# Mutating an antibody Fv against ribosomal protein uS15

The target was small ribosomal subunit protein uS15 from Leptospira biflexa serovar Patoc: MITKEQKQQIIATFGSKPNDTGSAEVQIALLDSRIKDLTEHFKANKKDFHSRRGLIAMVNQRKSLLEYLKRSNLESYKKLIEKLGLRK

The starting antibody Fv was: VH: QVQLVQSGAEVKKPGASVKVSCKASGYTFLLNTMHWVRQAPGQGLEWMGRILVRYNLAKYAPRLQDRVTMTRDTSTSTVYMELSSLRSEDTAVYYCARTENSPMQYWGQGTTVTVSS VL: DVVMTQSPLSLPVTLGQPASISCKSSQSVDPKSGLTYINWFQQRPGQSPRRLIYEISNRSSGVPDRFSGSGSGTDFTLKISRVEAEDVGVYYCMQTNDLVGTFGQGTRLEIK

Predicted complex (target, then binder):
Amino acid sequence: MITKEQKQQIIATFGSKPNDTGSAEVQIALLDSRIKDLTEHFKANKKDFHSRRGLIAMVNQRKSLLEYLKRSNLESYKKLIEKLGLRK
Amino acid sequence: QVQLVQSGAEVKKPGASVKVSCKASGYTFLLNTMHWVRQAPGQGLEWMGRILVRYNLAKYAPRLQDRVTMTRDTSTSTVYMELSSLRSEDTAVYYCARTENSPMQYWGQGTTVTVSS
Amino acid sequence: DVVMTQSPLSLPVTLGQPASISCKSSQSVDPKSGLTYINWFQQRPGQSPRRLIYEISNRSSGVPDRFSGSGSGTDFTLKISRVEAEDVGVYYCMQTNDLVGTFGQGTRLEIK
């Protein structure tokens, strides 16, 4: 789980204002951070098969939010995927 | 245990650049925010900037932003701070400080940079 | 820019007596404003800084309970209930917001 400071730094970096916890951009960035953290966990702990359902669910949620953002604000979508290092 | 090890002391001429390294240990390297702080002789602490290590995204103190760059290398778990166009006033001890569970929890040993003609 | 102002800048104290250091921010330290709270650091002579207090009032691991932090809004305080010889050094408050961190000027604590 991400720390309070790390969450605040993600909100500050990806949001449009301080404490912007509700925007698609921030929700995607928070999910992305959790996905990448959990992915590194599975590389180190290959025996933890029960947590893989949670990872898959988060990946699907991120995809859905990205598709929504792409439809609603293409410029923001383009900037976000570049900052997160995601393919187009 | 000491978790942040910085590169050794540097002597530079005005106009040169310096790149200080800060090597972190542990699997949480990418989750961490790394701050850089400097201290000129006999002076207080000055915040230089921070990097979101996972995304290689940095924010810099406005006074330094034209001359400072922060980067990282995930394969070596190392963060770098580069300061260009050095002046005598940049003579200082440079510290890295890592947030892990709470803000700026761990500090490096410091790297002395001396800028002299 | 957020400016952090410490007082006093020099604090001579008799061993065993209390000490209090004030830190005032130019902007309110409030979760609604996006500020991450006030942290306090100690730098003993010849050493790297170490964190004493984070997020206004939480003591770091290994910090004696004679250190306490408090405050709200723009006014924050570090207290040492009984100063010991090992407390000699410079004390800094710091805020971090979503964009810029800022240290106070430092308070030099010395034994009379």

Binder residues carry HC (heavy chain) or LC (light chain), numbered sequentially along each chain. Unlabelled residues belong to the target.

The site was largely helical. At the start, HC H35, HC T99 and HC P103 met target E5, while HC L31 reached Q6 and D37. CDR-H2 lay across a patch including Q9, T13, F14, D32, K36, K83 and L84.

All structures and binding effects were computed, not measured. Each design was compared with its parent, the best design up to that point.

## LC G to Y at position 101

LC G101, in CDR-L3, had no stable target contact. With tyrosine, predicted binding improved, and this design became the parent. LC Y101 hydrogen-bonded to E5 and Q9. Those bonds may have helped, as may simply replacing a flexible glycine.

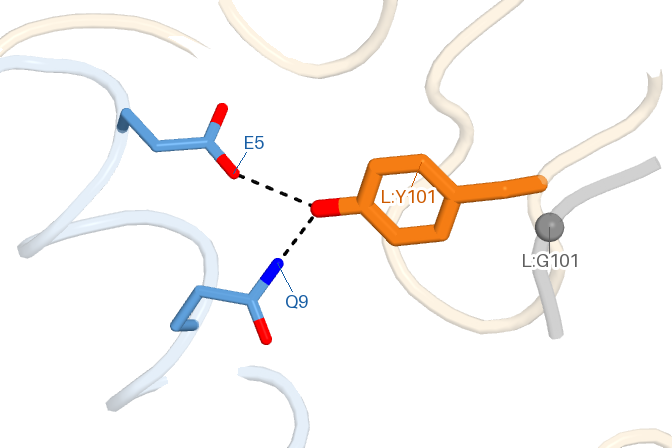
LC G to Y at position 101, with the old residue gray, the new orange, and target E5 and Q9 blue. Dashes in these pictures mark polar contacts in a single prediction; the text goes by what most predictions agree on, which may be fewer bonds.

## HC Y to Q at position 55, HC N to S at 101, LC G to K at 34

HC Y55 packed against F14 and L84 and hydrogen-bonded to D32. HC N101 grazed T3, and LC G34 had no regular partner. The modelled variant bound far less favorably, with no reliable pose. Losing the aromatic ring was a plausible cause, though not isolated here.

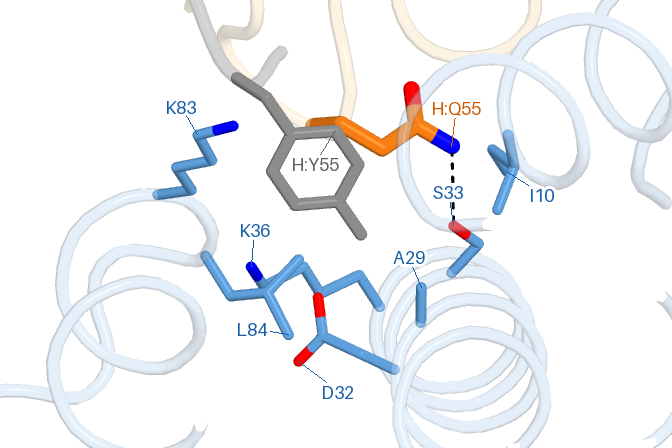
HC Y to Q at position 55, with target D32, S33 and L84.

## HC N to Y at position 32

HC N32, in CDR-H1, only brushed Q6. The mutation slightly improved predicted binding and was kept. Tyrosine also just brushed Q6, so the contacts did not explain the gain.

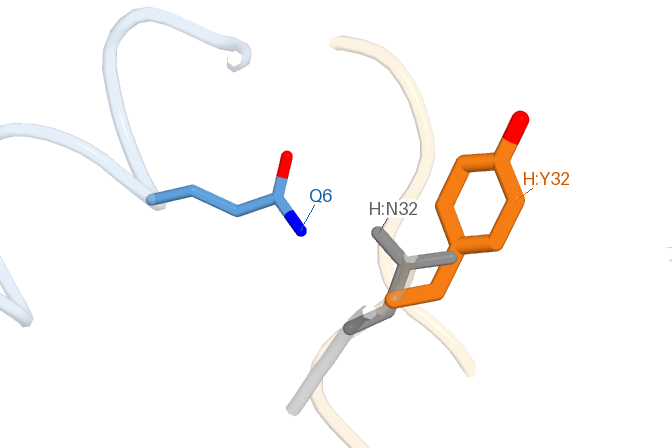
HC N to Y at position 32, with target Q6.

## HC L to E at position 57, LC L to N at 35, LC L to F at 99

HC L57 rested on T13, F14 and K83, LC L35 on Q8, and LC L99 on Q8 and Q9. Predicted binding deteriorated, and the parent stayed. HC E57 lost F14, LC N35 hydrogen-bonded to N19, and LC F99 met Q8 and A12. Weaker packing around F14 may have contributed.

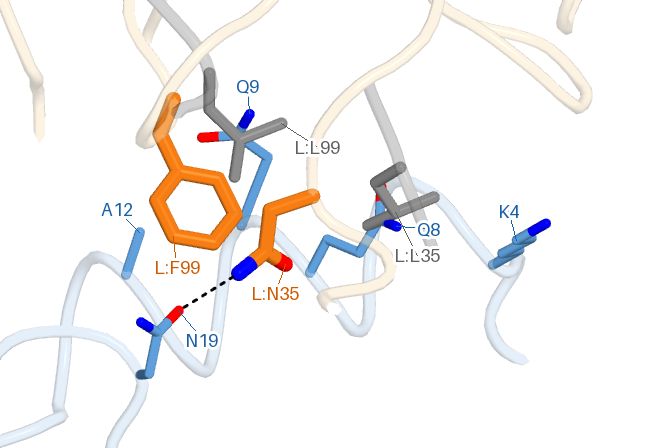
LC L to F at position 99 and L to N at 35, with target Q8, A12 and N19.

## HC L to E at position 57

Here the CDR-H2 leucine covering T13, F14 and K83 was replaced alone. In simulation, the variant bound far less favorably and could not be placed reliably. A carboxylate probably suited the nonpolar F14 surface poorly, despite nearby K83. The previous design's LC mutations had apparently softened the damage.

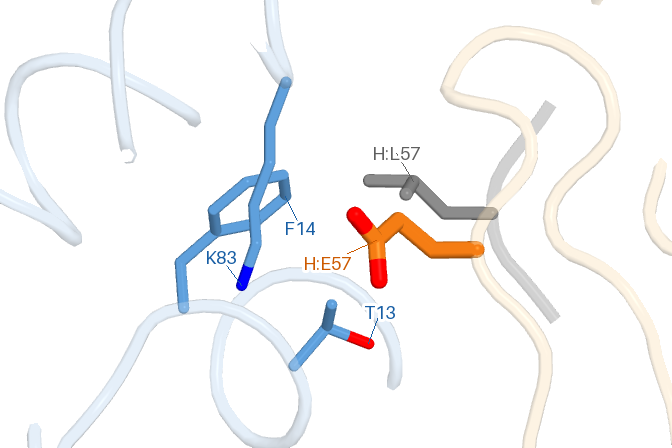
HC L to E at position 57, with target T13, F14 and K83.

## HC L to G at position 31, HC Y to E at 55, LC S to L at 33

HC L31 touched D37 and bonded to Q6 through its backbone. HC Y55 engaged F14, D32, S33 and L84, while LC S33 skimmed N19. The mutations greatly reduced predicted binding, leaving no dependable pose. Glutamate near acidic D32 was one possible cause.

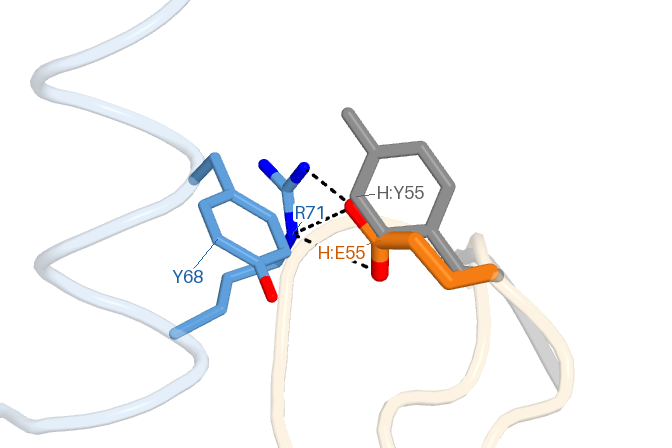
HC Y to E at position 55, with the parent overlaid on the new pose beside target Y68 and R71.

## HC T to S at position 99, HC N to D at 101, LC L to Y at 99

In CDR-H3, HC T99 lightly touched E5 and HC N101 grazed T3. LC L99 lay against Q8 and Q9. Predicted binding improved, and all three mutations were carried forward.

HC S99 hydrogen-bonded to E5, HC D101 made a backbone-to-backbone bond with it, and LC Y99 settled against A12. A firmer hold on E5 probably helped, but no single mutation could be credited.

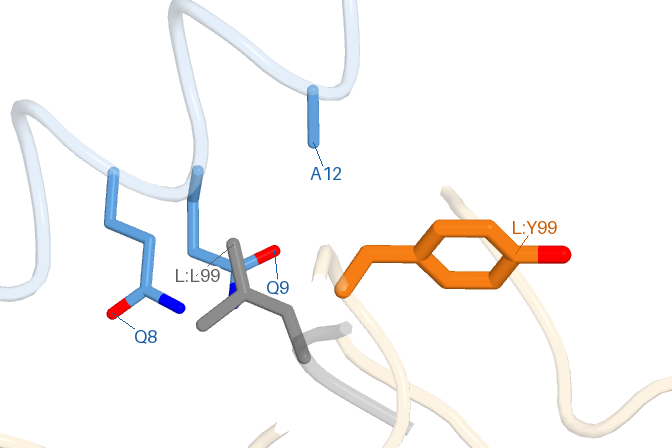
LC L to Y at position 99, with target Q8, Q9 and A12.

## HC E to H at position 100

The backbone of HC E100 hydrogen-bonded to T3. The modelled variant bound less favorably than the parent. Histidine scarcely reached T3, and LC D98 lost Q8 and P18, suggesting that the side chain influenced how the loops sat.

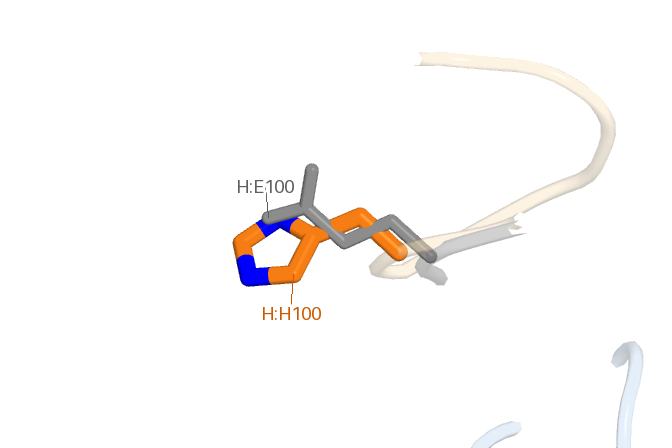
HC E to H at position 100, with no target residue near enough to draw.

## HC Y to Q at position 55

HC Y55 packed against F14, D32 and L84, bonding to D32 and the S33 backbone. This mutation alone sharply reduced predicted binding, and no trustworthy pose emerged. Glutamine can form hydrogen bonds, but probably lacked the ring's reach and packing surface.

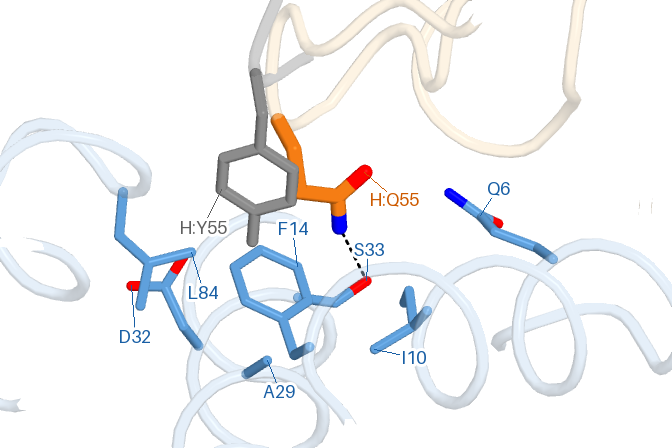
HC Y to Q at position 55, with target F14, D32, S33 and L84.

## HC L to V at position 31, D to N at 101, Q to E at 105

HC L31 contacted Q6 and D37, HC D101 bonded to the E5 backbone, and HC Q105 had no lasting contact. Predicted binding was essentially unchanged, so the parent stayed. HC V31 kept only Q6, HC N101 met T3, and HC E105 remained unengaged. New contacts from LC Y37 to K4 and E5 may have offset the losses.

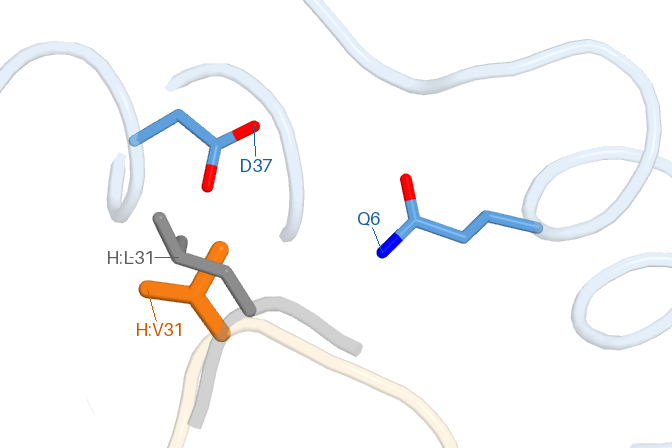
HC L to V at position 31, with target Q6 and D37.

## HC P to H at position 103

HC P103, in CDR-H3, sat against E5. In simulation, the variant bound far less favorably. Histidine found no stable partner, and other HC contacts with Q6, Q9 and I10 were lost. Proline's rigidity may have supported the wider interface.

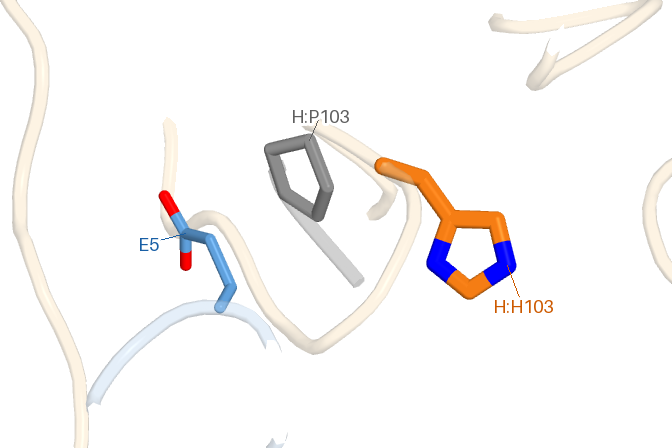
HC P to H at position 103, with target E5.

## HC R to L at position 50, HC R to D at 54, LC L to N at 35

HC R50 hydrogen-bonded to Q9 and T13, HC R54 leaned on K36, and LC L35 contacted Q8 and N19. The mutations cut predicted binding severely and left the pose uncertain. Losing arginine's hydrogen bonds or adding an acid near D37 could have been responsible.

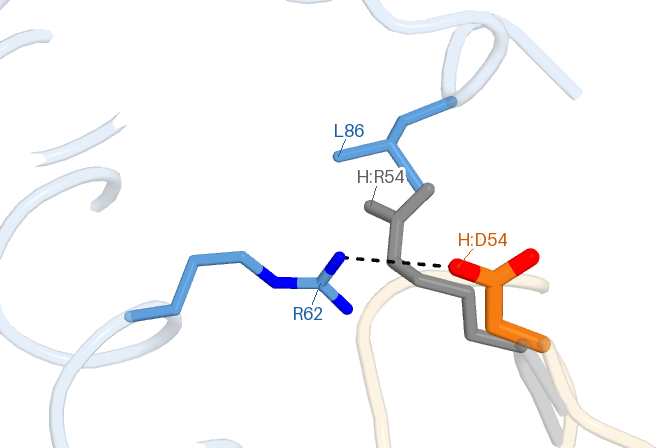
HC R to D at position 54, with the parent overlaid on the new pose beside target R62 and L86.

## HC L to S at position 31

HC L31 pressed against D37, and its backbone bonded to Q6. Predicted binding improved, making this design the parent. HC S31 hydrogen-bonded to D37. A small hydroxyl group probably suited that carboxylate better than a hydrocarbon did.

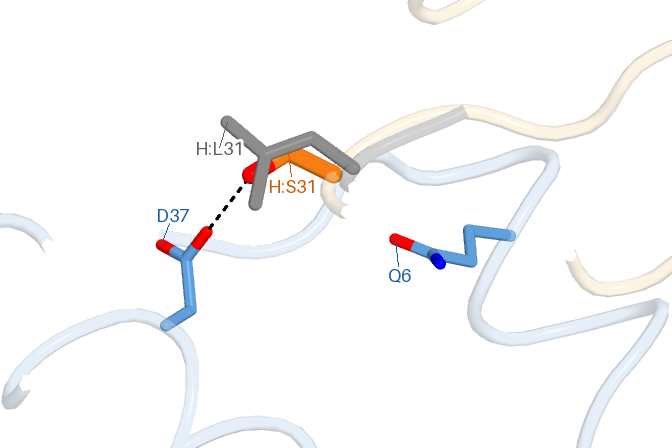
HC L to S at position 31, with target Q6 and D37.

## LC S to Y at position 33, L to W at 35, Y to T at 101

LC S33 had no consistent partner, LC L35 lay on Q8, and LC Y101 bonded to E5 and Q9. The modelled variant bound about as favorably as the parent and was not kept. The LC Y33 backbone bonded to N19, LC W35 grazed Q8 and N19, and LC T101 was disengaged. Added HC contacts may have compensated.

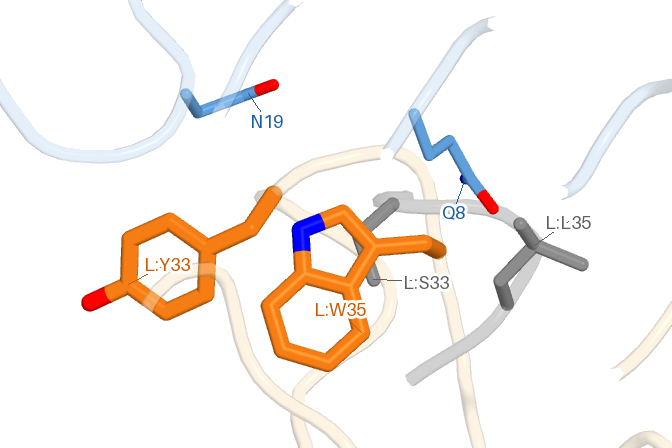
LC L to W at position 35 and S to Y at 33, with the parent overlaid on the new pose beside target Q8 and N19.

## LC Y to N at position 101

LC Y101 bridged E5 and Q9. Replacing it did essentially nothing to predicted binding, and the parent stayed. Asparagine kept neither bond, while new ones formed elsewhere with Q6 and Q8. Tyrosine's bonds thus seemed dispensable here, and its earlier benefit may have come partly from removing glycine.

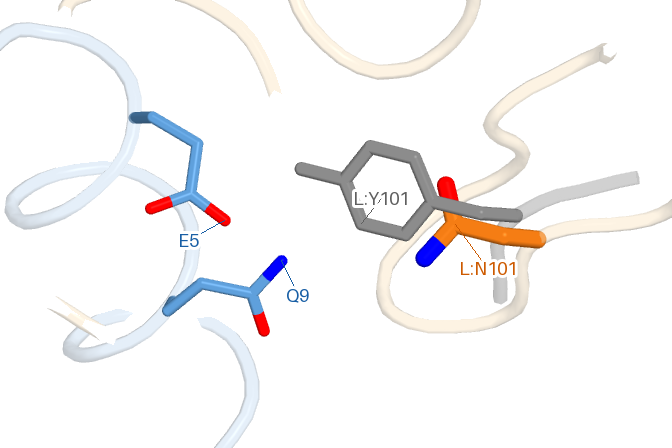
LC Y to N at position 101, with target E5 and Q9.

## HC T to Q at position 33, HC R to H at 54, LC Y to K at 101

HC T33 bonded to E5, and LC Y101 to E5 and Q9. HC R54 touched K36 and formed a salt bridge with D37. Predicted binding deteriorated greatly, and the pose changed. HC Q33 bonded to the E82 backbone, HC H54 brushed Q9 and I10, and LC K101 lacked a partner. Disturbing both acidic anchors may have displaced the binder.

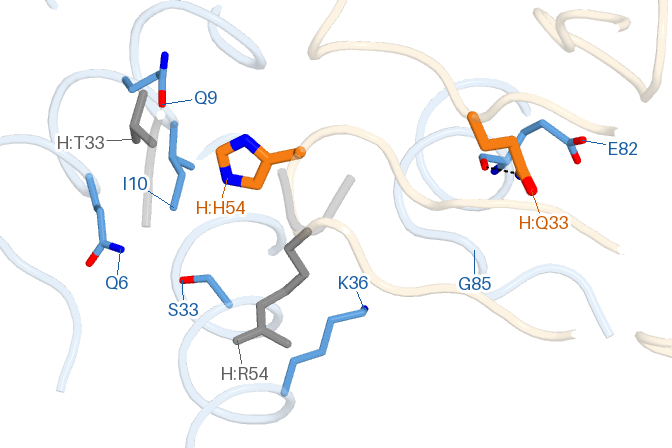
HC R to H at position 54 and T to Q at 33, with target Q9, I10 and E82.

## LC L to D at position 35

LC L35, in CDR-L1, rested on Q8. In simulation, the variant bound about as favorably as the parent, which was retained. Aspartate added a salt bridge with K4 and a hydrogen bond to Q8, but HC Y55 lost F14. That loss, or the cost of desolvating a charge, may have cancelled the gains.

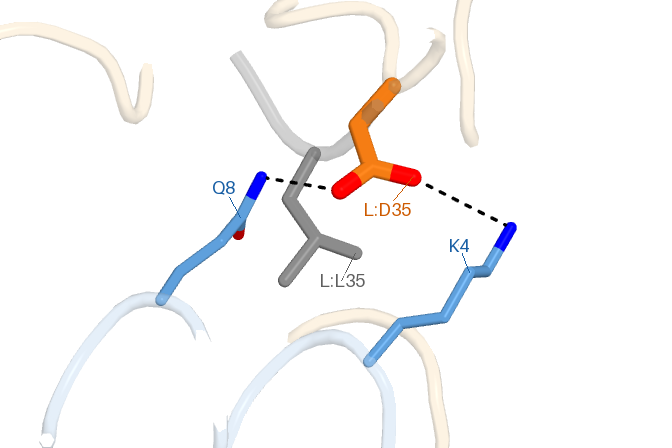
LC L to D at position 35, with the parent overlaid on the new pose beside target K4 and Q8.

## HC R to N at position 50, HC S to K at 99, LC L to Q at 35

HC R50 bonded to Q9 and T13, HC S99 bonded to E5, and LC L35 touched Q8. The mutations greatly reduced predicted binding, giving no credible pose. Asparagine may have been too short, or lysine too bulky, but their effects were not separated.

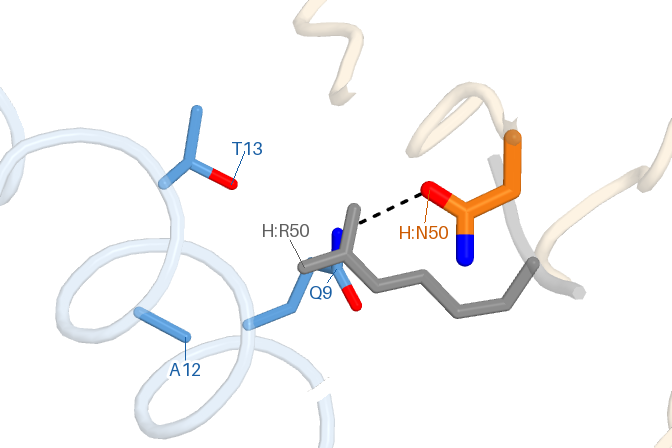
HC R to N at position 50, with target Q9, A12 and T13.

## The best design

The design that introduced HC S31 ranked highest, with far better predicted binding than the start. It also carried HC Y32, HC S99, HC D101, LC Y99 and LC Y101.

Its sequence was: VH: QVQLVQSGAEVKKPGASVKVSCKASGYTFLSYTMHWVRQAPGQGLEWMGRILVRYNLAKYAPRLQDRVTMTRDTSTSTVYMELSSLRSEDTAVYYCARSEDSPMQYWGQGTTVTVSS VL: DVVMTQSPLSLPVTLGQPASISCKSSQSVDPKSGLTYINWFQQRPGQSPRRLIYEISNRSSGVPDRFSGSGSGTDFTLKISRVEAEDVGVYYCMQTNDYVYTFGQGTRLEIK

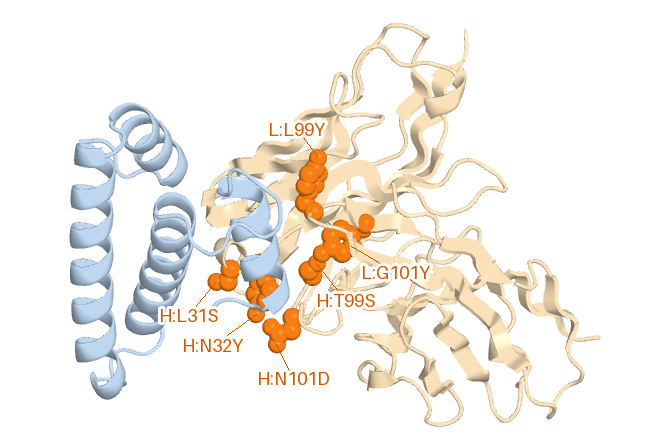
The final complex, with the target pale blue, the binder pale orange and mutated side chains as orange spheres.

## What the target wanted

Around target F14, the predictions favored an aromatic hydrogen-bond donor at HC 55 and a nonpolar side chain at HC 57. Near D37, they favored serine at HC 31. Arginines at HC 50 and HC 54 also appeared useful, although they were only changed alongside other residues.

Around T3, K4 and E5, the predictions favored keeping HC E100 and HC P103, with small hydroxyl side chains at HC 33 and HC 99 bonding to E5. LC 35 and LC 101 tolerated varied side chains, though glycine at LC 101 fared worse than tyrosine.

The clearest changes to avoid, by these predictions, were removing the ring at HC 55, placing an acid at HC 57, and putting histidine at HC 100 or HC 103.